# Design review: a minibinder for an archaeal polymerase beta nucleotidyltransferase domain-containing protein

Target sequence: MLSDEQIKTIRTKLKEYEEIKAVYLYGSFAKDREDEISDIDLGLLLGKEDDLGLRDLAKIALDLEQELDREVDLRRLNNNDIRFVNNVLNNSKLLFSRDEGFRKDFEAKTLIKYLDMKPMIEKFDERNRREIKNE

Starting binder sequence: MSGLSYKTLKILLSIVEKAIDVAIDEGDLERHEDLLKIKAEILLAMGIGPSEVESRLVRQYKRFIKRQQ

The two are predicted to dock like this:
């Protein structure tokens, strides 16, 4: 679990970037499964996907790592794998939001896209579940 | 379906990784950028998800930045 001071550090640093509309903590630290070498996993919701590129993400991650003394994994949520994004949105801690309207719209659109795919996933899972149980 | 085999993609990835190491040692930002785009295409073709590809490319870029300090 991240300390309140560590969370404050993350908020303070990432709030310097107007391009970042919201930040989600996910992964082992969100589930209290972290160990000594666990990365801090942060999902970034940007105004536009290319507002921050790979070089920008690397610089921000290094700045955070210097303050937190632990590796930081930054991933953009914009235009990412719908299963990954849905998992982050349902298994994360919102660290801050700069634009609640934009964030809620993104979450709603993600849910709609995920639900469009869900019938195929559930149909596959039901078939596999019945075969395993031999019923 | 025409495409490179997984075995070929692994060989190409190894070649690109070595070229990235040279670009890092030389501080060649432009070449490093181009090689990361190529690495991304190879990783995607190998079936690695876009989220994980991005994570790996950011980690690679951290190596470039740290070497220049």
């Amino acid at each position: 679990m991240l300390s309140d001071e560590q969370i404050k550090t993350i908020r303070t640093k990432l709030k310097e970037y107007e391009e970042i509309k919201a930040v989600y903590l996910y992964g082992s630290f969100a589930k209290d499964r972290e160990d000594e070498i666990s990365d801090i996993d942060l999902g970034l919701l940007l105004g536009k996907e290319d507002d921050l590129g790979l070089r920008d993400l690397a610089k921000i991650a290094l700045d955070l790592e210097q303050e937190l003394d632990r590796e930081v994994d930054l991933r953009r949520l914009n235009n990412n794998d719908i299963r990954f994004v849905n998992n982050v949105l349902n298994n994360s801690k919102l660290l801050f939001s700069r634009d609640e309207g934009f964030r809620k719209d993104f979450e709603a659109k993600t849910l709609i896209k995920y639900l469009d795919m869900k019938p195929m996933i559930e149909k596959f899972d039901e078939r596999n579940r019945r075969e395993i149980k031999n019923e | 379906m025409s495409g490179l085999s997984y075995k070929t993609l692994k060989i190409l990835l190894s070649i690109v990784e070595k070229a990235i190491d040279v670009a890092i040692d030389e501080g060649d930002l432009e070449r490093h950028e181009d090689l990361l785009k190529i690495k991304a295409e190879i990783l995607l073709a190998m079936g690695i998800g876009p989220s994980e590809v991005e994570s790996r490319l950011v980690r690679q870029y951290k190596r470039f930045i740290k070497r220049q300090q």

Nothing here is measured in a lab: the structures and the outcomes alike are computed predictions.

## Step 1: L29I + Y61H + K62I

Binder Leu29, in helix 2, rests against target Arg55, and binder Tyr61, in helix 3, covers target Leu54, Arg55 and Ala58. Binder Lys62 lies along target Ala58 and Leu62, forms a salt bridge with target Glu65 and hydrogen-bonds to the backbone of target Val72.

Following these swaps, the complex is predicted to be less stable, and the starting sequence remains the working design. Ile29 still meets target Arg55, but His61 no longer does, and binder Glu33 gains a salt bridge to that arginine. Ile62 reaches only target Ala58. Losing the lysine's polar bonds is a plausible cost, though the three swaps cannot be separated.

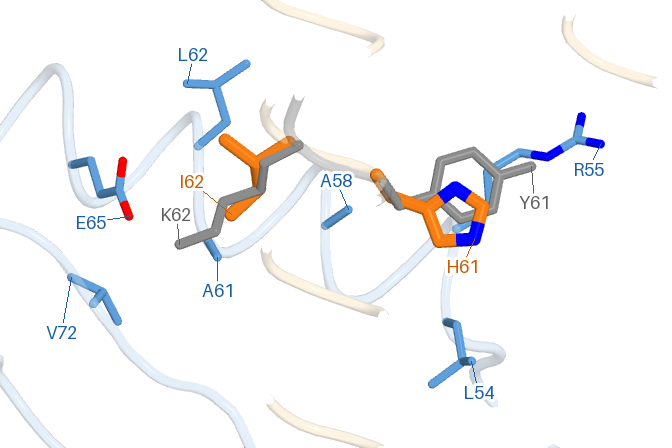
K62I and Y61H near target Leu54, Arg55, Ala58, Leu62, Glu65 and Val72, with old side chains gray, new ones orange and target residues blue. In every panel, a dashed line is a polar contact in that particular model; the text follows the consensus of the predictions, so the two can differ.

## Step 2: V58L

Binder Val58, in helix 3, sits against target Leu57 and Ala58. Predicted binding with V58L worsens, so valine stays.

The leucine keeps both contacts and adds target Leu54, Asp73 and Leu74. Touching more residues does not guarantee a better fit: the longer side chain may crowd a space suited to valine.

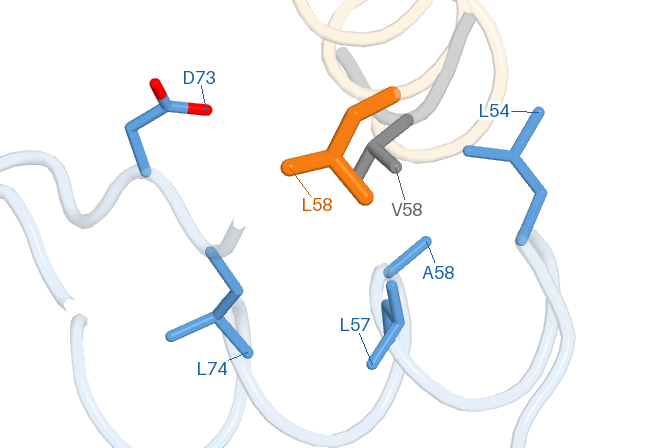
V58L with target Leu54, Leu57, Ala58, Asp73 and Leu74.

## Step 3: R59N

Binder Arg59, in helix 3, only grazes Asp39 in a target loop. R59N leaves the modelled grip on the target about as it was, and the swap is not kept.

Asn59 has no lasting contact with the target. The arginine's marginal contact apparently contributes little at this stage.

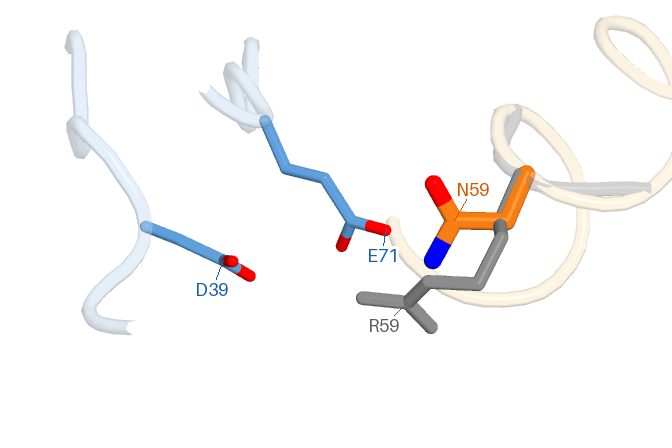
R59N with target Asp39 and Glu71.

## Step 4: K39F

Binder Lys39, in helix 2, makes no consistent contact with the target. With K39F, predicted binding goes up, and Phe39 enters the working design.

The phenylalanine also stays clear of the target, while binder Tyr61 loses its contact with target Ala58. These contacts do not explain the gain. Better packing within the binder is one possibility.

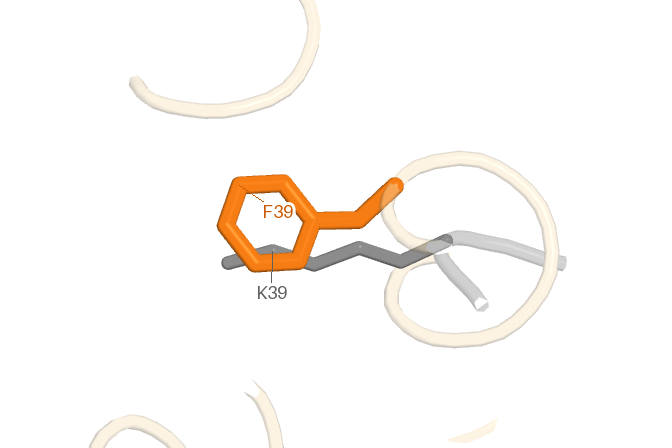
K39F, with no target residue near enough to draw.

## Step 5: E54F + S55F + K62L

All three positions are in helix 3. Binder Glu54 touches target Leu54 and pairs with target Arg76, and binder Ser55 hydrogen-bonds to target Asp73 and leans on Arg75. Binder Lys62 holds its polar links to target Glu65 and Val72. The combination sharply impairs predicted binding and is dropped.

Phe54 lies against target Leu54, Leu57 and Arg76, Phe55 against target Asp73 and Arg75, and Leu62 against target Ala58 and Leu62, but none retains a polar bond. Binder Ser51 trades target Arg75 and Phe84 for Asn80, and binder Ile65 loses target Lys59. New salt bridges, from binder Arg59 to target Glu71 and binder Lys66 to target Glu65, do not compensate. Covering charged target groups with hydrocarbon probably leaves them poorly solvated, though no single swap can be blamed.

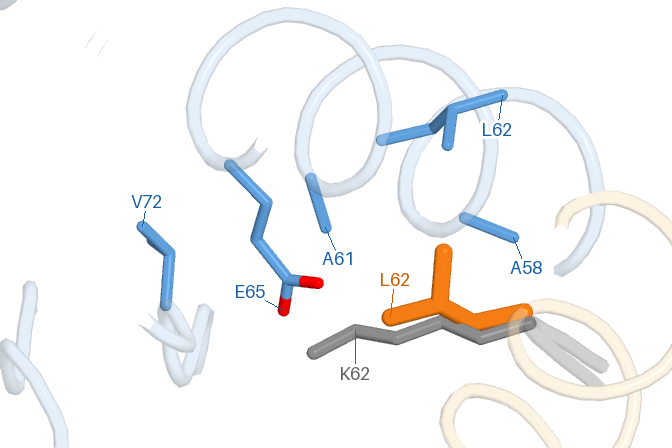
K62L with target Ala58, Ala61, Leu62, Glu65 and Val72.

## Step 6: E33I + S55M + K62S

Binder Glu33, in helix 2, brushes target Arg55. Binder Ser55 bonds to target Asp73, and binder Lys62 to target Glu65 and Val72. Following these swaps, the modelled complex is far less stable, and none is carried forward.

The prediction no longer settles on a reliable placement of the binder, so the new contacts are unknown. Removing several polar partners at once may leave too little to orient it.

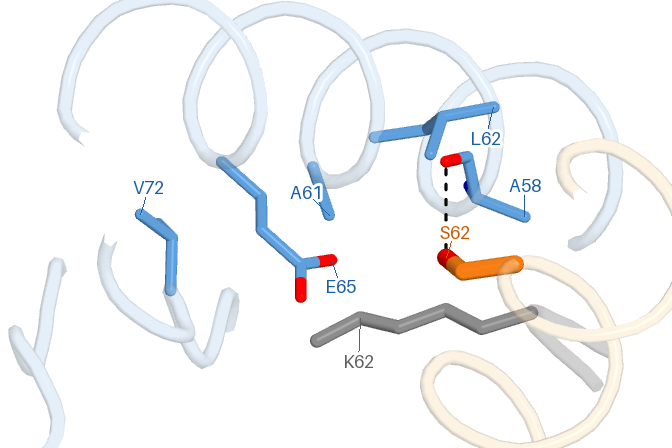
K62S with target Ala58, Ala61, Leu62, Glu65 and Val72.

## Step 7: E33S

This swap changes only binder Glu33, with its faint contact to target Arg55. Computed binding with E33S worsens, and the working design keeps glutamate.

Ser33 makes no sustained contact with the target. A negative charge near the arginine may help even without a firm salt bridge, since electrostatic attraction acts over a distance.

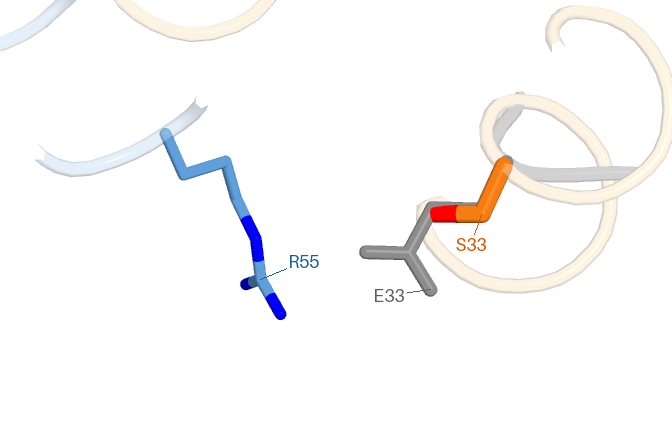
E33S with target Arg55.

## Step 8: I65L

Binder Ile65, in helix 3, nestles against Ala58, Lys59 and Leu62 on a target helix. I65L loosens the predicted grip, so isoleucine stays.

Leu65 touches the same three residues, which leaves the loss unexplained. The two side chains are isomers, so the position of the branch may matter to the fit.

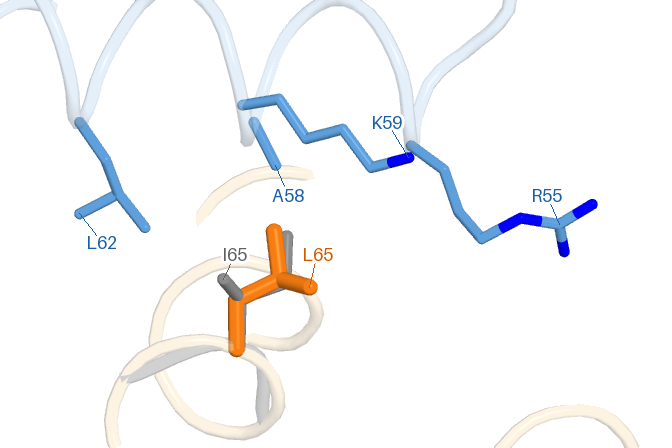
I65L with target Arg55, Ala58, Lys59 and Leu62.

## Step 9: E33L

Binder Glu33, at the edge of target Arg55, now becomes hydrophobic. With E33L, predicted binding goes down steeply, and the swap is discarded.

Leu33 finds no stable contact on the target. Like serine and isoleucine here, it removes the negative charge, the likeliest shared cost. The contacts do not show why the drop is so much larger than with serine.

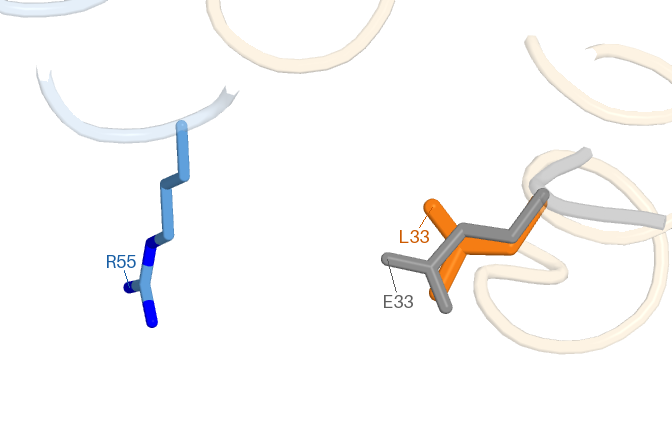
E33L with target Arg55.

## Step 10: H32F

Binder His32, in helix 2, has no regular contact with the target. H32F is worth a look because it improves predicted binding, and it joins Phe39 in the working design.

Phe32 does not engage the target either, so the interface offers no explanation. A nonpolar ring may help the binder's helices hold their arrangement.

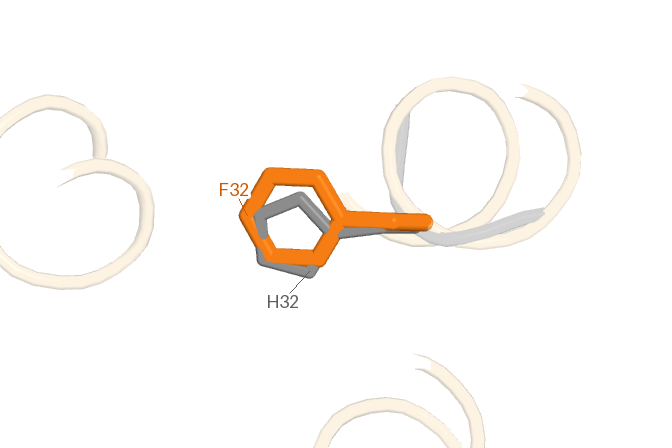
H32F, with no target residue near enough to draw.

## Step 11: R31A + V53T + R56Q

Binder Arg31 is in helix 2, and binder Val53 and Arg56 are in helix 3. None is in steady contact with the target. Following these swaps, the complex is predicted to be more stable, and all three are carried forward.

The new residues also stay off the target, but binder Arg59 now forms a salt bridge with target Asp39. That bridge may contribute, as may the removal of two positive charges from a binder facing several target arginines. The credit belongs to the set.

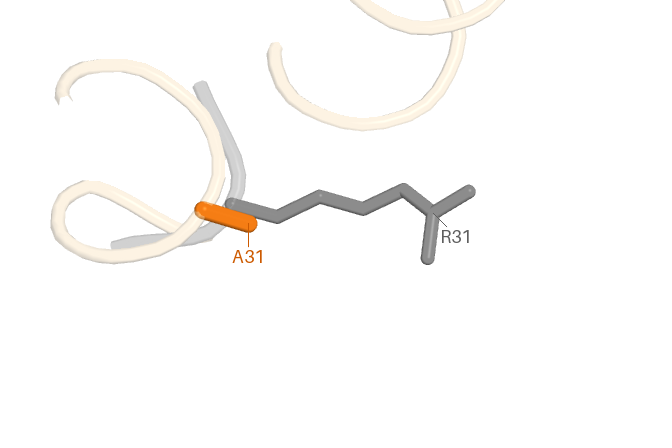
R31A, with no target residue near enough to draw.

## Step 12: S51Q

Binder Ser51, in helix 3, hydrogen-bonds to target Arg75 and touches target Phe84. Expected binding with S51Q worsens, so serine remains.

Gln51 keeps the contact with Phe84 but loses the hydrogen bond. Although glutamine is also polar, it is probably too long to place its amide where the serine hydroxyl sits.

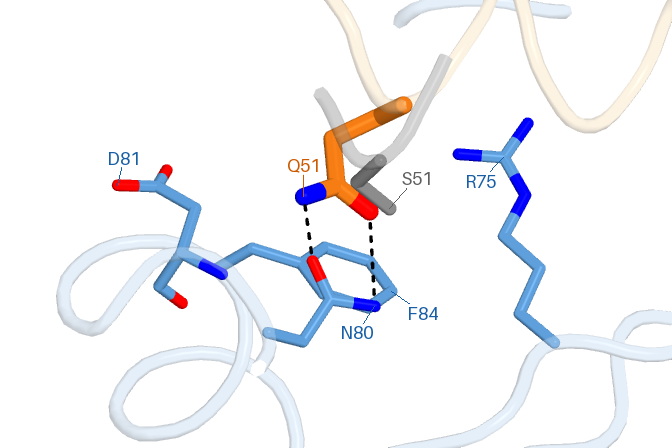
S51Q with target Arg75, Asn80, Asp81 and Phe84.

## Step 13: L57W

Binder Leu57, in helix 3, meets target Leu54. L57W loosens the modelled grip and is set aside.

Trp57 touches that same leucine and nothing more. The large ring gains no new partner and may fit less comfortably, though the contacts alone do not establish this.

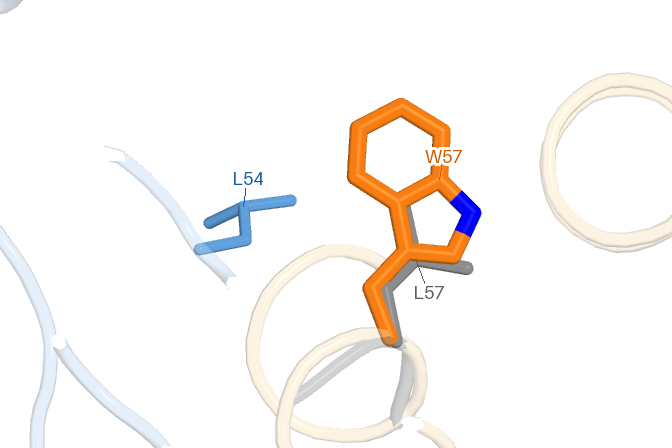
L57W with target Leu54.

## Step 14: E52Y + Y61F + I65W

In helix 3, binder Glu52 forms a salt bridge with target Arg75. Binder Tyr61 lies on target Leu54 and Arg55, and binder Ile65 on target Ala58, Lys59 and Leu62. With these swaps, predicted binding falls a long way, and the working design is unchanged.

Tyr52 scarcely reaches Arg75. Phe61 keeps the tyrosine's contacts and adds target Ala58, while Trp65 loses target Leu62. The broken salt bridge and a poorer fit at position 65 are both plausible causes, but neither is isolated.

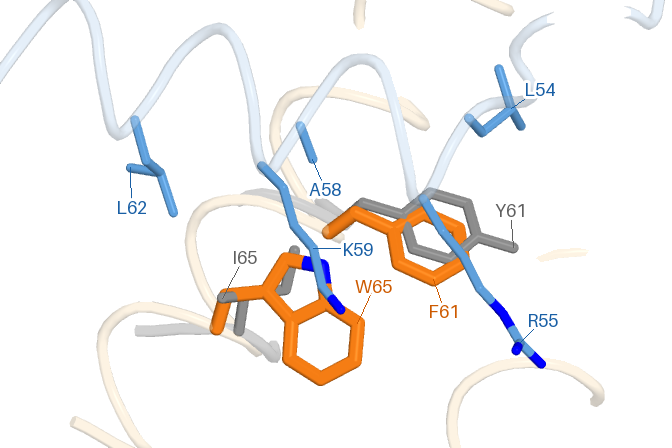
I65W and Y61F with target Leu54, Arg55, Ala58, Lys59 and Leu62.

## Step 15: E54M

Binder Glu54 forms a salt bridge with Arg76 on a target strand. E54M deserves a look because it impairs predicted binding, and glutamate is retained.

Met54 still lies against the arginine but cannot pair with its charge. Phenylalanine loses the same bridge in step 5, and this single swap suggests that the charge itself matters.

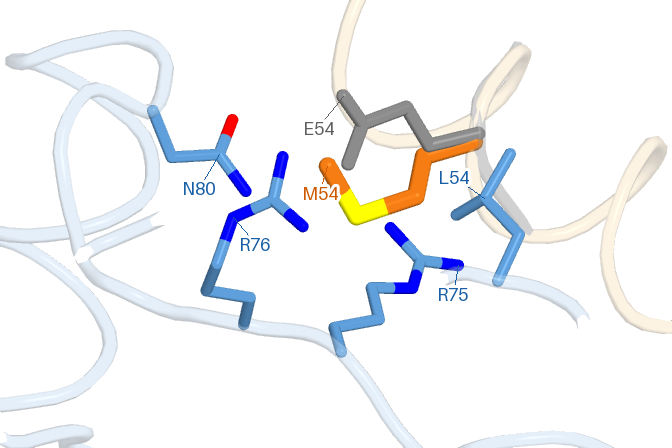
E54M with target Leu54, Arg75, Arg76 and Asn80.

## Step 16: E30K

Binder Glu30, in helix 2, has no persistent contact with the target. Following E30K, the predicted complex is about equally stable, and the swap is not adopted.

Lys30 makes no such contact either. This position seems indifferent to charge reversal, which cautions against reading step 11 as a simple effect of net charge.

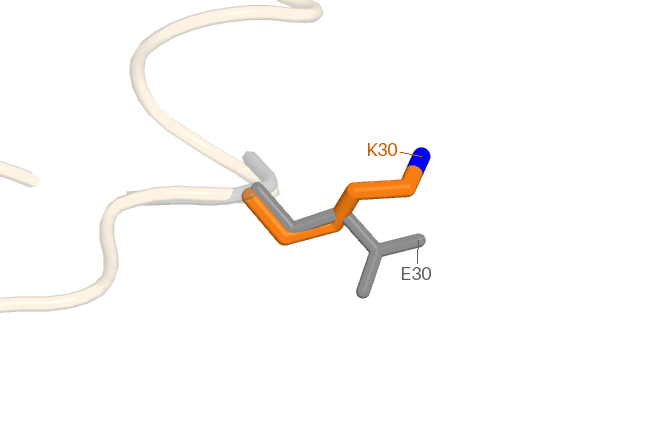
E30K, with no target residue near enough to draw.

## The final design

The best design is the one from step 11, carrying R31A + H32F + K39F + V53T + R56Q. It is predicted to bind far better than the start, and its interface is modelled with confidence.

Final binder sequence: MSGLSYKTLKILLSIVEKAIDVAIDEGDLEAFEDLLKIFAEILLAMGIGPSETESQLVRQYKRFIKRQQ

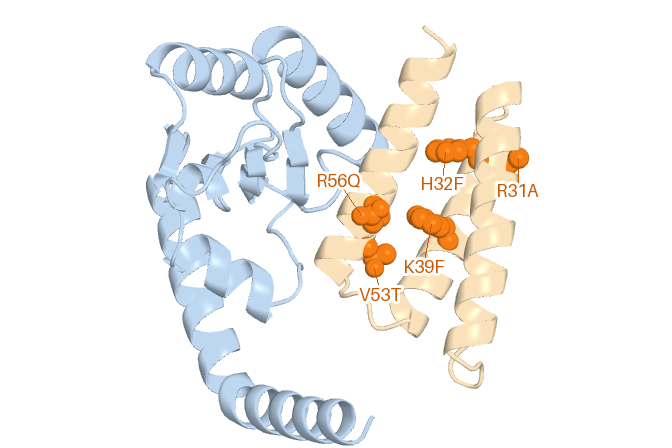
The final complex, with the target pale blue, the binder pale orange and side chains that differ from the start as orange spheres.

## What this target wants

The predictions favor a binder whose helix 3 combines close nonpolar packing with well-placed polar groups. Binder Leu57, Val58, Tyr61, Ile65 and Lys66 cover the target helix from Leu54 to Leu62, with Leu29 from helix 2 against target Arg55. Aliphatic side chains of the original size and shape are preferred at binder positions 57, 58 and 65.

The modelled polar pairs are binder Ser51 and Glu52 with target Arg75, binder Glu54 with target Arg76, binder Ser55 with target Asp73, and binder Arg59 with target Asp39. Binder Lys62 links target Glu65 and the backbone of Val72. Single swaps support a small hydroxyl side chain at 51 and acidic ones at 54 and at 33, near target Arg55. The evidence for 52, 55, 61 and 62 comes only from combined swaps, and Arg59 is tested only before its bridge forms.

The predictions argue against replacing these polar partners with hydrophobic groups or adding bulk to gain contacts. Every predicted gain comes from positions without steady target contact, so they favor preserving the binding face and refining the scaffold behind it.